# Mutating a minibinder against a tick gamma-glutamylaminecyclotransferase-like protein

The target is a gamma-glutamylaminecyclotransferase-like protein from the tick subfamily Rhipicephalinae, and the sequence used here may be just one domain of it.

Target sequence: MRKCARRTSFDFAFVCQRRCLLVPAALAQDTHSVFVYGTLKIGESHHFFLEDPENGRATLLGNAETIDEWPLVVVPSSGIPYLIPAKGEGYRVMGEVYTVDDDMLAKLDEIESVPDRYYREELDVQLLDQPDDSEGPFKAWNYFATHYEEMLQLPYISNFTTN

The binder is a helical miniprotein of 71 residues.

Starting design: MTETERQDLDFLQRPLAEYAGKLARRGPRNPERLARARELLEESLRAAEAGRPEEANRRVREGVAEFMAAR

Modelled complex:
């Protein structure tokens, strides 16, 4: 009878292993890496979306740089930065990587007006200032300008900051 | 106003309106800065209605800076 109760619902050893919380439960829910280069960065106009728990969870992994070169421009009238999907042009772009849950990723898509204003696509990034045992480059989500042809004549930069 | 100008302006105005409202209800650390942020948003909206997008952008960007300082 006791053998049956131990075997019928689940492997008890498996449950015990899953309850060994060396890593917080919040990390187990963070499933997406997102690279931000513009208004979502610390100190920039939209960063507070990442800080609002009503939007979901976001955890800063660190400062990062794109592996490939991309045009990063700033529209002069608005001060809004755009990353242009013209790989191999411009510079390696500096930014920040966050791990986010599904709710936060959906909120970011909404804020960036996907797919009309921006579209989300993975690109290769590498964390900066990491221990020597860090892995190499990895893929992170990022927001490219949807309509960018007239932006290509703007100056290219490697790092967006305001003032 | 170009489509990009309109989209960028909305991208600044709409979040500022939402989050300044939330902060007002919750209680800001610096009420004077929040009041300035809300005033700058109103100035931005009026400038946009008057067809002055550069002024509208300047005002809402200043408003966002005041909101961030008011938190």
């Amino acid at each position: 009878m006791r053998k049956c109760a131990r075997r019928t619902s689940f492997d008890f050893a498996f449950v015990c292993q899953r309850r060994c919380l060396l890593v917080p439960a919040a990390l187990a829910q963070d499933t997406h890496s997102v690279f931000v280069y513009g208004t979502l960065k610390i100190g920039e106009s939209h960063h507070f979306f990442l800080e609002d728990p009503e939007n979901g969870r976001a955890t800063l992994l660190g400062n990062a740089e794109t592996i490939d070169e991309w045009p990063l421009v700033v529209v002069p009238s608005s001060g809004i930065p755009y990353l242009i999907p013209a790989k191999g042009e411009g510079y390696r772009v500096m930014g920040e990587v966050y791990t986010v849950d599904d709710d936060m990723l959906a909120k970011l898509d909404e804020i960036e007006s996907v797919p009309d204003r921006y579209y989300r696509e993975e690109l290769d990034v590498q964390l900066l200032d990491q221990p020597d045992d860090s892995e190499g480059p990895f893929k992170a989500w990022n927001y490219f300008a949807t309509h960018y042809e007239e932006m290509l004549q703007l100056p290219y930069i490697s790092n967006f900051t305001t003032n | 106003m170009t489509e990009t100008e309109r989209q960028d302006l909305d991208f600044l105005q709409r979040p500022l309106a939402e989050y300044a409202g939330k902060l007002a209800r919750r209680g800001p650390r610096n009420p004077e800065r929040l009041a300035r942020a809300r005033e700058l948003l109103e100035e931005s909206l009026r400038a946009a209605e008057a067809g002055r997008p550069e002024e509208a952008n300047r005002r809402v960007r200043e408003g966002v800076a005041e909101f961030m300082a008011a938190r």

The site on the target includes a loop from Gly43 to His46, followed by a helical stretch carrying Phe48, Phe49 and several acidic residues. Nearby lie Ser77 and Ser78 in another loop, Ile80 and Tyr82 on a strand, and Ile111 and Arg117. The binder faces this surface with its first and third helices.

No measurements enter this account: every structure and every outcome is a computed prediction. Each design mutates the best design so far and is compared with it, and mutations carry forward only when they improve on it.

## Design 1: Leu12His + Met68Ile

Binding under Leu12His + Met68Ile is predicted to be preserved. In the first helix, Leu12 touches the target's Ile80, while histidine also reaches Thr39 and His46 and hydrogen-bonds to Arg117. In the third helix, position 68 trades the target's Glu44 for Phe48. The binder shifts, and its Asp8 loses hold of the target's Ser78 and Ile80, so gains and losses may cancel. The starting design stays in place.

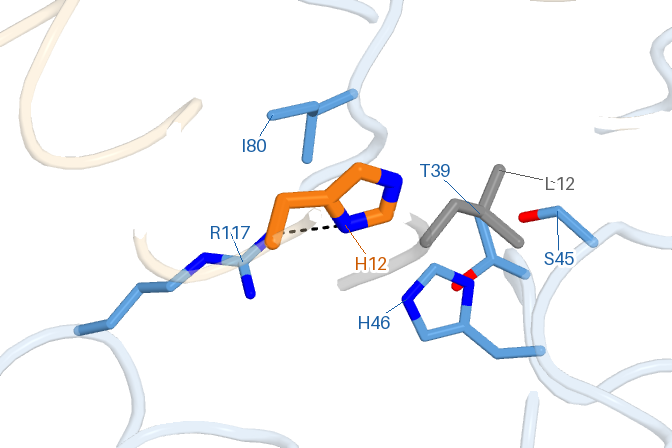
Leu12His near the target's Thr39, His46, Ile80 and Arg117, with the old binder laid onto the new pose, the old side chain gray, the new one orange and target residues blue. Each close-up shows one of several predicted models, with close polar atoms joined by dashes; the description keeps to bonds found in a majority of the models.

## Design 2: Asp8Glu + Tyr19Leu

The Asp8Glu + Tyr19Leu variant shows greatly reduced binding in the prediction. Both positions sit in the first helix. Glu8 keeps the aspartate's hydrogen bonds to the target's Ser78 and Tyr82 but loses its salt bridge with Arg117. Tyr19 lies against the target's Phe48 and Phe49 and hydrogen-bonds to Asp52 and Asn55, whereas leucine reaches only Phe48. Either loss could explain the drop.

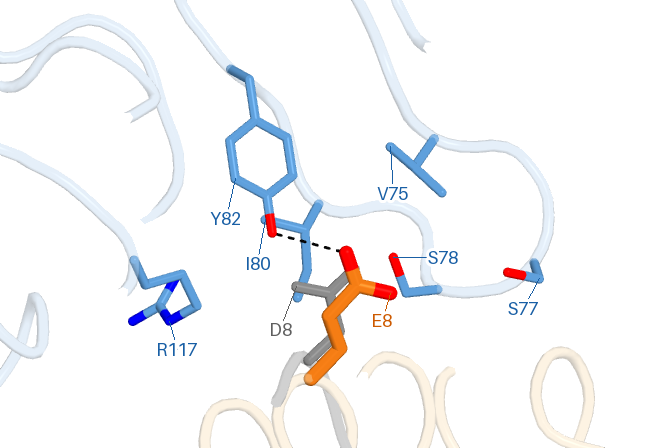
Asp8Glu with the target's Ser78, Ile80, Tyr82 and Arg117.

## Design 3: Asp8Val

If we introduce Asp8Val alone, we see much looser predicted binding, and the binder no longer settles into a reliable position. Valine can neither accept hydrogen bonds from the target's Ser78 and Tyr82 nor pair with Arg117. The aspartate's carboxylate therefore looks like an anchor for the interface.

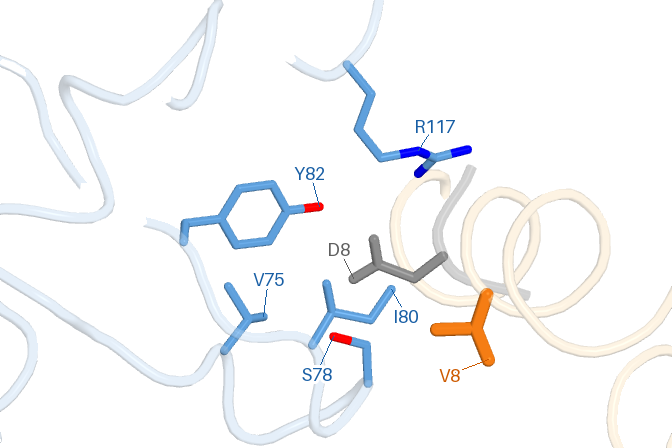
Asp8Val with the target's Ser78, Ile80, Tyr82 and Arg117.

## Design 4: Tyr19Phe

Predicted binding holds under Tyr19Phe. Removing the hydroxyl costs the hydrogen bonds to the target's Asp52 and Asn55, but the ring still rests against Phe48 and Phe49. This suggests that the ring does most of the work here. With no gain, the binder keeps its tyrosine.

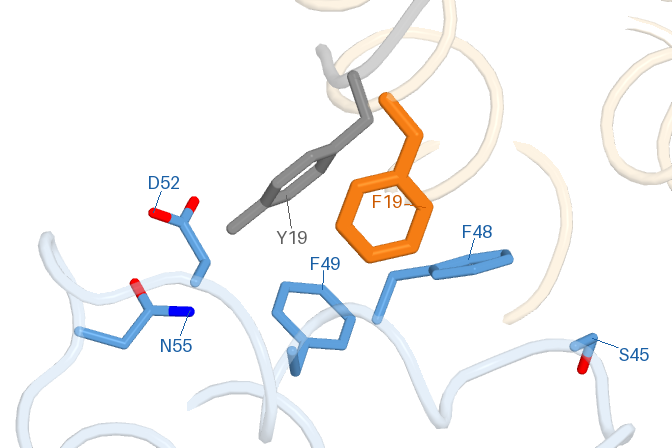
Tyr19Phe with the target's Phe48, Phe49, Asp52 and Asn55.

## Design 5: Arg71Lys

The Arg71Lys variant shows essentially unchanged computed binding. The binder's last residue, just beyond the third helix, forms a salt bridge with the target's Glu51 as either arginine or lysine. The two positive side chains appear interchangeable at this spot.

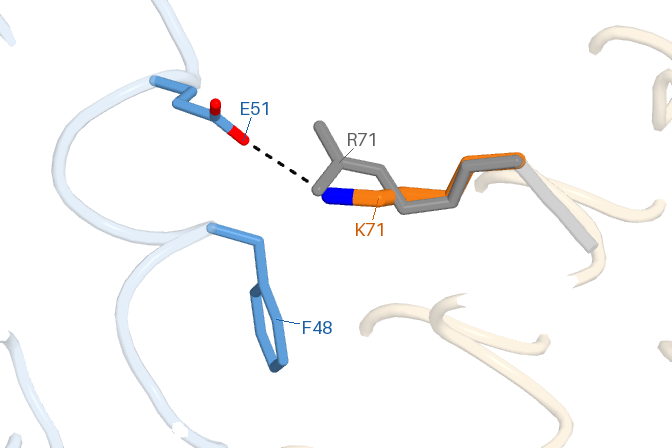
Arg71Lys with the target's Phe48 and Glu51.

## Design 6: Phe67Tyr

With Phe67Tyr, we see steady predicted binding. This third-helix ring leans on the target's Phe48 before and after the mutation. The added hydroxyl finds no hydrogen-bond partner on the target, which may be why it brings no benefit.

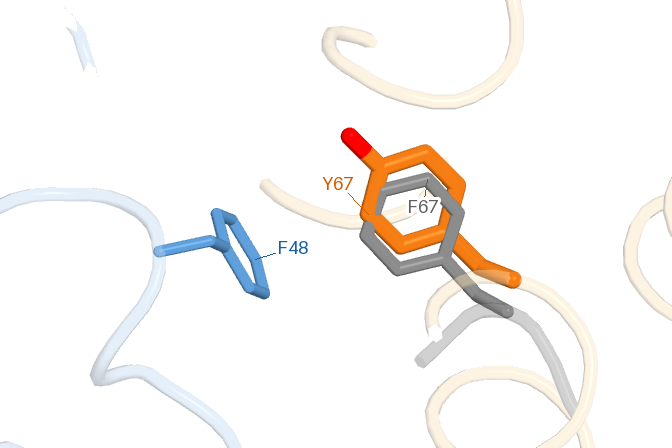
Phe67Tyr beside the target's Phe48.

## Design 7: Glu5Asp + Leu12Ala

Binding under Glu5Asp + Leu12Ala is predicted to be badly impaired. Early in the first helix, Glu5 only grazes the target's Ser77, while aspartate hydrogen-bonds to it. Ala12 still meets the target's Ile80 and gains a backbone hydrogen bond to His46. However, the binder shifts, and its Phe11 loses both a backbone bond to that histidine and contact with Thr39. The missing bulk of leucine is a plausible cause, though the pair leaves this unsettled.

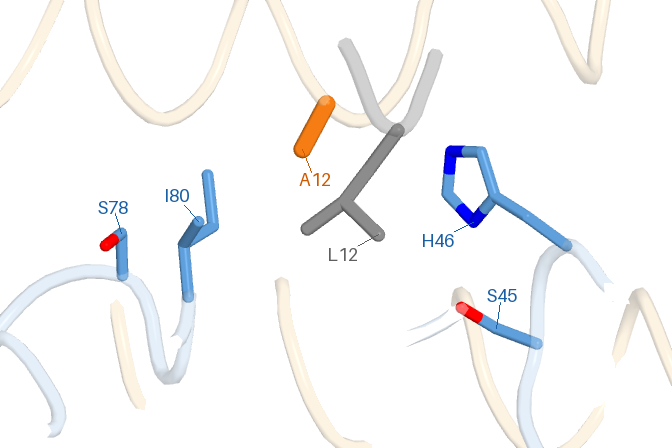
Leu12Ala with the target's Ser45, His46, Ser78 and Ile80.

## Design 8: Arg52Ala + Met68Arg

The Arg52Ala + Met68Arg variant shows about the same modelled binding. The binder's position 52 lies in a loop and has no lasting contact with the target in either form. At position 68, methionine's contact with the target's Glu44 gives way to a hydrogen bond from arginine to the backbone of Gly43. The exchange looks roughly even, and neither mutation is kept.

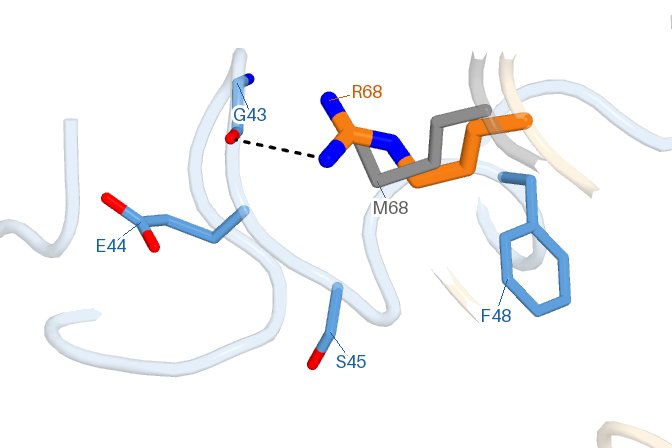
Met68Arg with the target's Gly43, Glu44, Ser45 and Phe48.

## Design 9: Asn57Phe

If we introduce Asn57Phe, we see tighter predicted binding. This third-helix position lies against the target's Ser77 and Ser78 both before and after, but phenylalanine offers a broader surface that is easier to shed water from. Elsewhere, the binder's Glu5 gains a hydrogen bond to the target's Ser77, Thr4 reaches Tyr82 and Met68 reaches Ser45, suggesting a snugger fit. This becomes the best design so far.

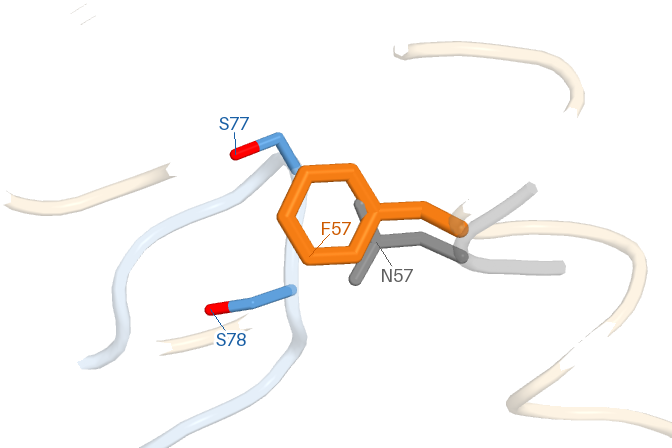
Asn57Phe with the target's Ser77 and Ser78.

## Design 10: Tyr19His + Lys22Leu

Predicted binding is impaired under Tyr19His + Lys22Leu. His19 stays against the target's Phe48 and Phe49 but lacks the tyrosine's hydrogen bonds. A turn further along the first helix, Lys22 forms salt bridges with the target's Asp52 and Glu54, while leucine makes no lasting contact. Since Phe19 managed without those hydrogen bonds, the lost charge is a likely culprit, although the smaller, more polar histidine ring may contribute.

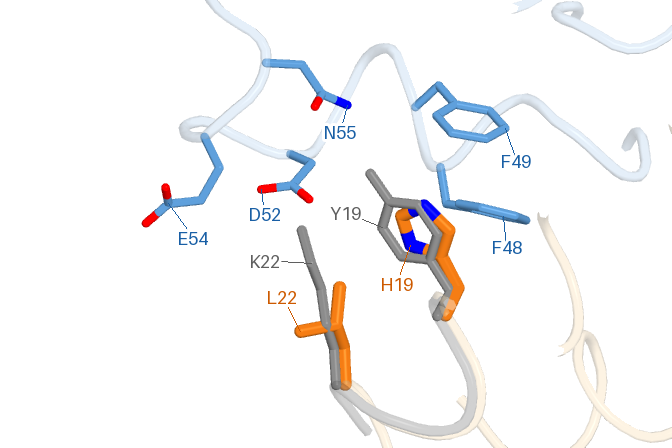
Tyr19His and Lys22Leu with the target's Phe48, Phe49, Asp52, Glu54 and Asn55.

## Design 11: Lys22Arg + Ala65Glu

The Lys22Arg + Ala65Glu variant shows improved binding in the prediction. Arg22 keeps the salt bridges with the target's Asp52 and Glu54 and adds a hydrogen bond to Asn55, though it comes near the like-charged Lys107. The binder's Arg26 now pairs with Asp52 too, while Tyr19 gives up its hydrogen bond there.

Position 65, in the third helix, makes no steady contact as alanine or glutamate. The contacts point toward arginine's branched, charged tip, but an indirect effect of Glu65 remains possible. Both mutations join Phe57 in the best design so far.

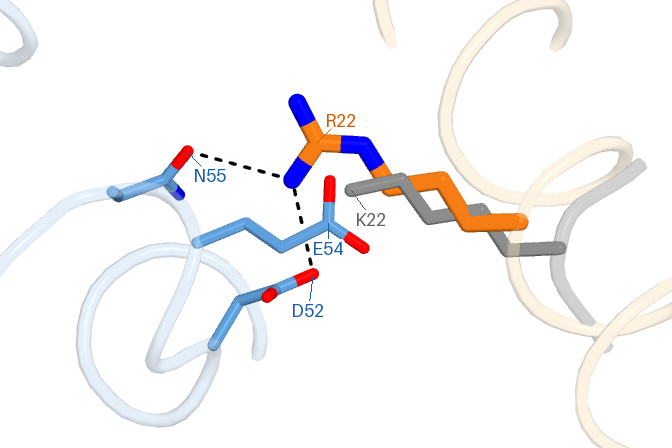
Lys22Arg with the target's Asp52, Glu54 and Asn55.

## Design 12: Phe67Met + Met68Ile

With Phe67Met + Met68Ile, we see far looser predicted binding. Met67 still touches the target's Phe48, but without a ring. Position 68 leaves the target's Glu44 and Ser45 for Phe48, and the binder's Arg61 loses contact with the target's Ser78. Ile68 was tolerated alongside His12 in design 1, so suspicion falls on the lost ring or on the combination.

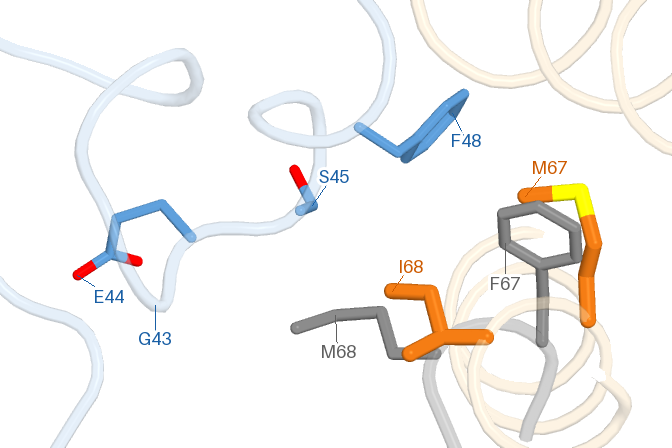
Phe67Met and Met68Ile with the target's Gly43, Glu44, Ser45 and Phe48.

## Design 13: Phe57Leu

Binding under Phe57Leu is expected to be preserved. Leucine covers the target's Ser77 and Ser78 much as phenylalanine does. Together with design 9, this suggests that the position benefits from a sizeable nonpolar side chain, aromatic or otherwise. Phe57 stays.

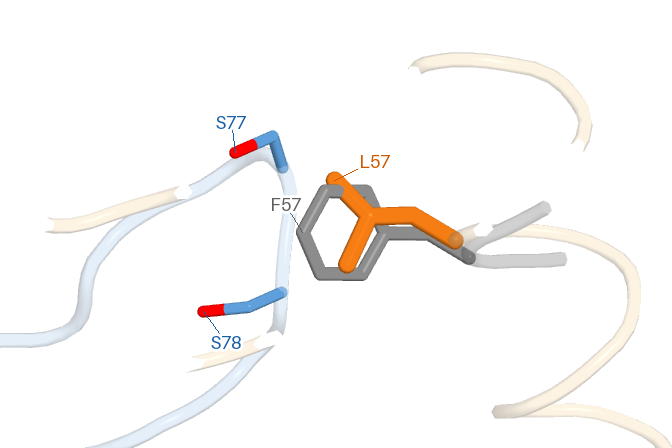
Phe57Leu with the target's Ser77 and Ser78.

## Design 14: Pro15Ile + Met68Arg

The Pro15Ile + Met68Arg variant shows improved computed binding. In the first helix, Pro15 touches the target's Ile111, while isoleucine also reaches His46 and Phe48. Replacing proline restores a backbone NH as well, which generally suits a helix. Arg68 keeps methionine's contact with the target's Ser45 and hydrogen-bonds to the backbone of Gly43 and Glu44.

Met68Arg brought no gain in design 8, which hints that Ile15 matters more, but the surrounding sequence differs and neither is tested alone. Both carry forward into the best design so far.

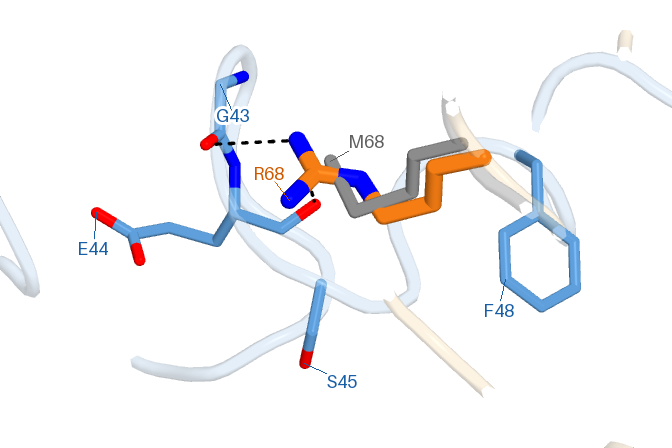
Met68Arg with the target's Gly43, Glu44, Ser45 and Phe48.

## Design 15: Leu12Thr + Arg68Gln

If we introduce Leu12Thr + Arg68Gln, we see much looser modelled binding. Leu12 sits against the target's Ser78 and Ile80, but the shorter threonine only brushes His46 and Ile80. Gln68 gives up arginine's bonds to the target's Gly43 and Glu44, instead bonding to the backbone of Ser45 and touching Phe48. Either mutation could be responsible, though a small residue at position 12 also accompanied the drop in design 7.

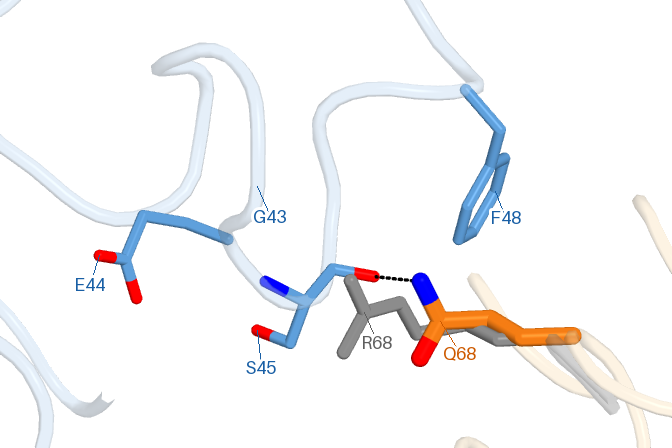
Arg68Gln with the target's Gly43, Glu44, Ser45 and Phe48.

## Design 16: Glu5Asp

Predicted binding is maintained under Glu5Asp. The shorter acid keeps the hydrogen bond to the target's Ser77, although it no longer nestles against that residue. Its lack of effect here strengthens the case that Leu12Ala caused the loss in design 7. Glu5 is retained.

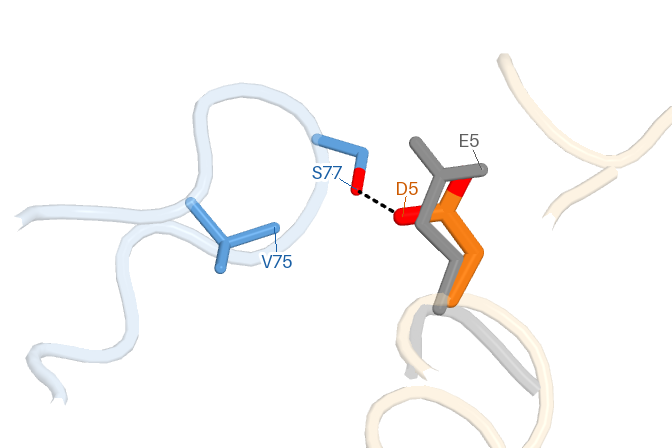
Glu5Asp with the target's Val75 and Ser77.

## Design 17: Tyr19Ile + Arg22Lys

The Tyr19Ile + Arg22Lys variant shows sharply reduced binding in the prediction. Ile19 keeps only the target's Phe48, losing Phe49, Asp52 and Asn55. Lys22 merely skims Phe48, and arginine's links to the target's Asp52, Glu54 and Asn55 are gone. Lysine formed those salt bridges when position 19 was tyrosine, so the ring may help hold this end of the helix in place. Neither mutation is kept.

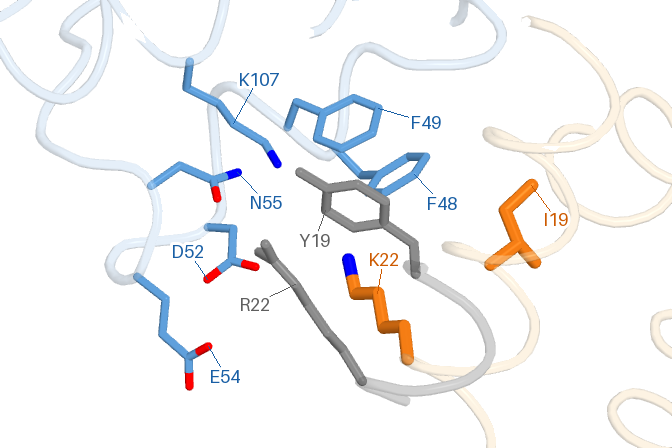
Tyr19Ile and Arg22Lys with the target's Phe48, Phe49, Asp52, Glu54 and Asn55.

## The resulting binder

The best design overall is design 14, which carries Pro15Ile + Lys22Arg + Asn57Phe + Ala65Glu + Met68Arg. It is predicted to bind far better than the starting design, and its interface is modelled with confidence.

Final sequence: MTETERQDLDFLQRILAEYAGRLARRGPRNPERLARARELLEESLRAAEAGRPEEAFRRVREGVEEFRAAR

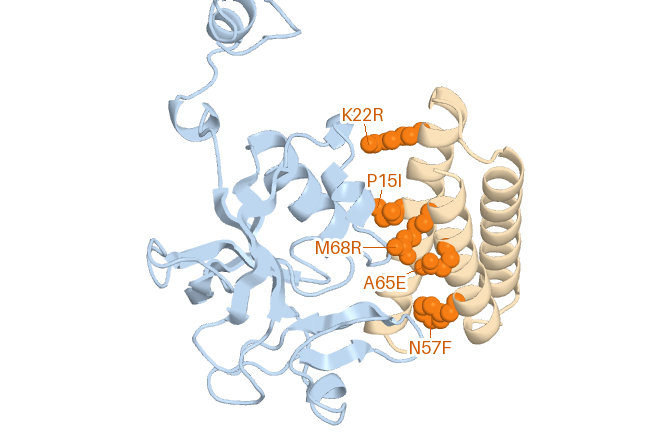
The whole final complex, with the target pale blue, the binder pale orange and side chains that differ from the start shown as orange spheres.

## What this target wants from a binder

In the binder's first helix, the predictions favor aspartate at position 8, facing the target's Ser78, Tyr82 and Arg117. Around it they favor bulk: Phe11, never mutated, sits among the target's His46, Ile80, Ile111 and Arg117, with Leu12 against Ile80 and Ile15 reaching Phe48. Position 19 does best with tyrosine or phenylalanine against the target's Phe48 and Phe49. Position 22 appears to need a positive charge, preferably arginine, to join Arg26 at the target's Asp52 and Glu54.

In the third helix, the predictions favor phenylalanine or leucine at position 57, over the target's Ser77 and Ser78, and an aromatic ring at 67, against Phe48. Arginine at 68 suits the backbone of the target's Gly43 and Glu44, though its own contribution is uncertain. Position 5 accepts either acid, and position 71 accepts arginine or lysine.

The clearest thing to avoid is valine in place of Asp8. The predictions also weigh against glutamate at 8, small residues at 12, leucine, isoleucine or histidine at 19, leucine at 22 and methionine at 67, though each of these appears only alongside another mutation.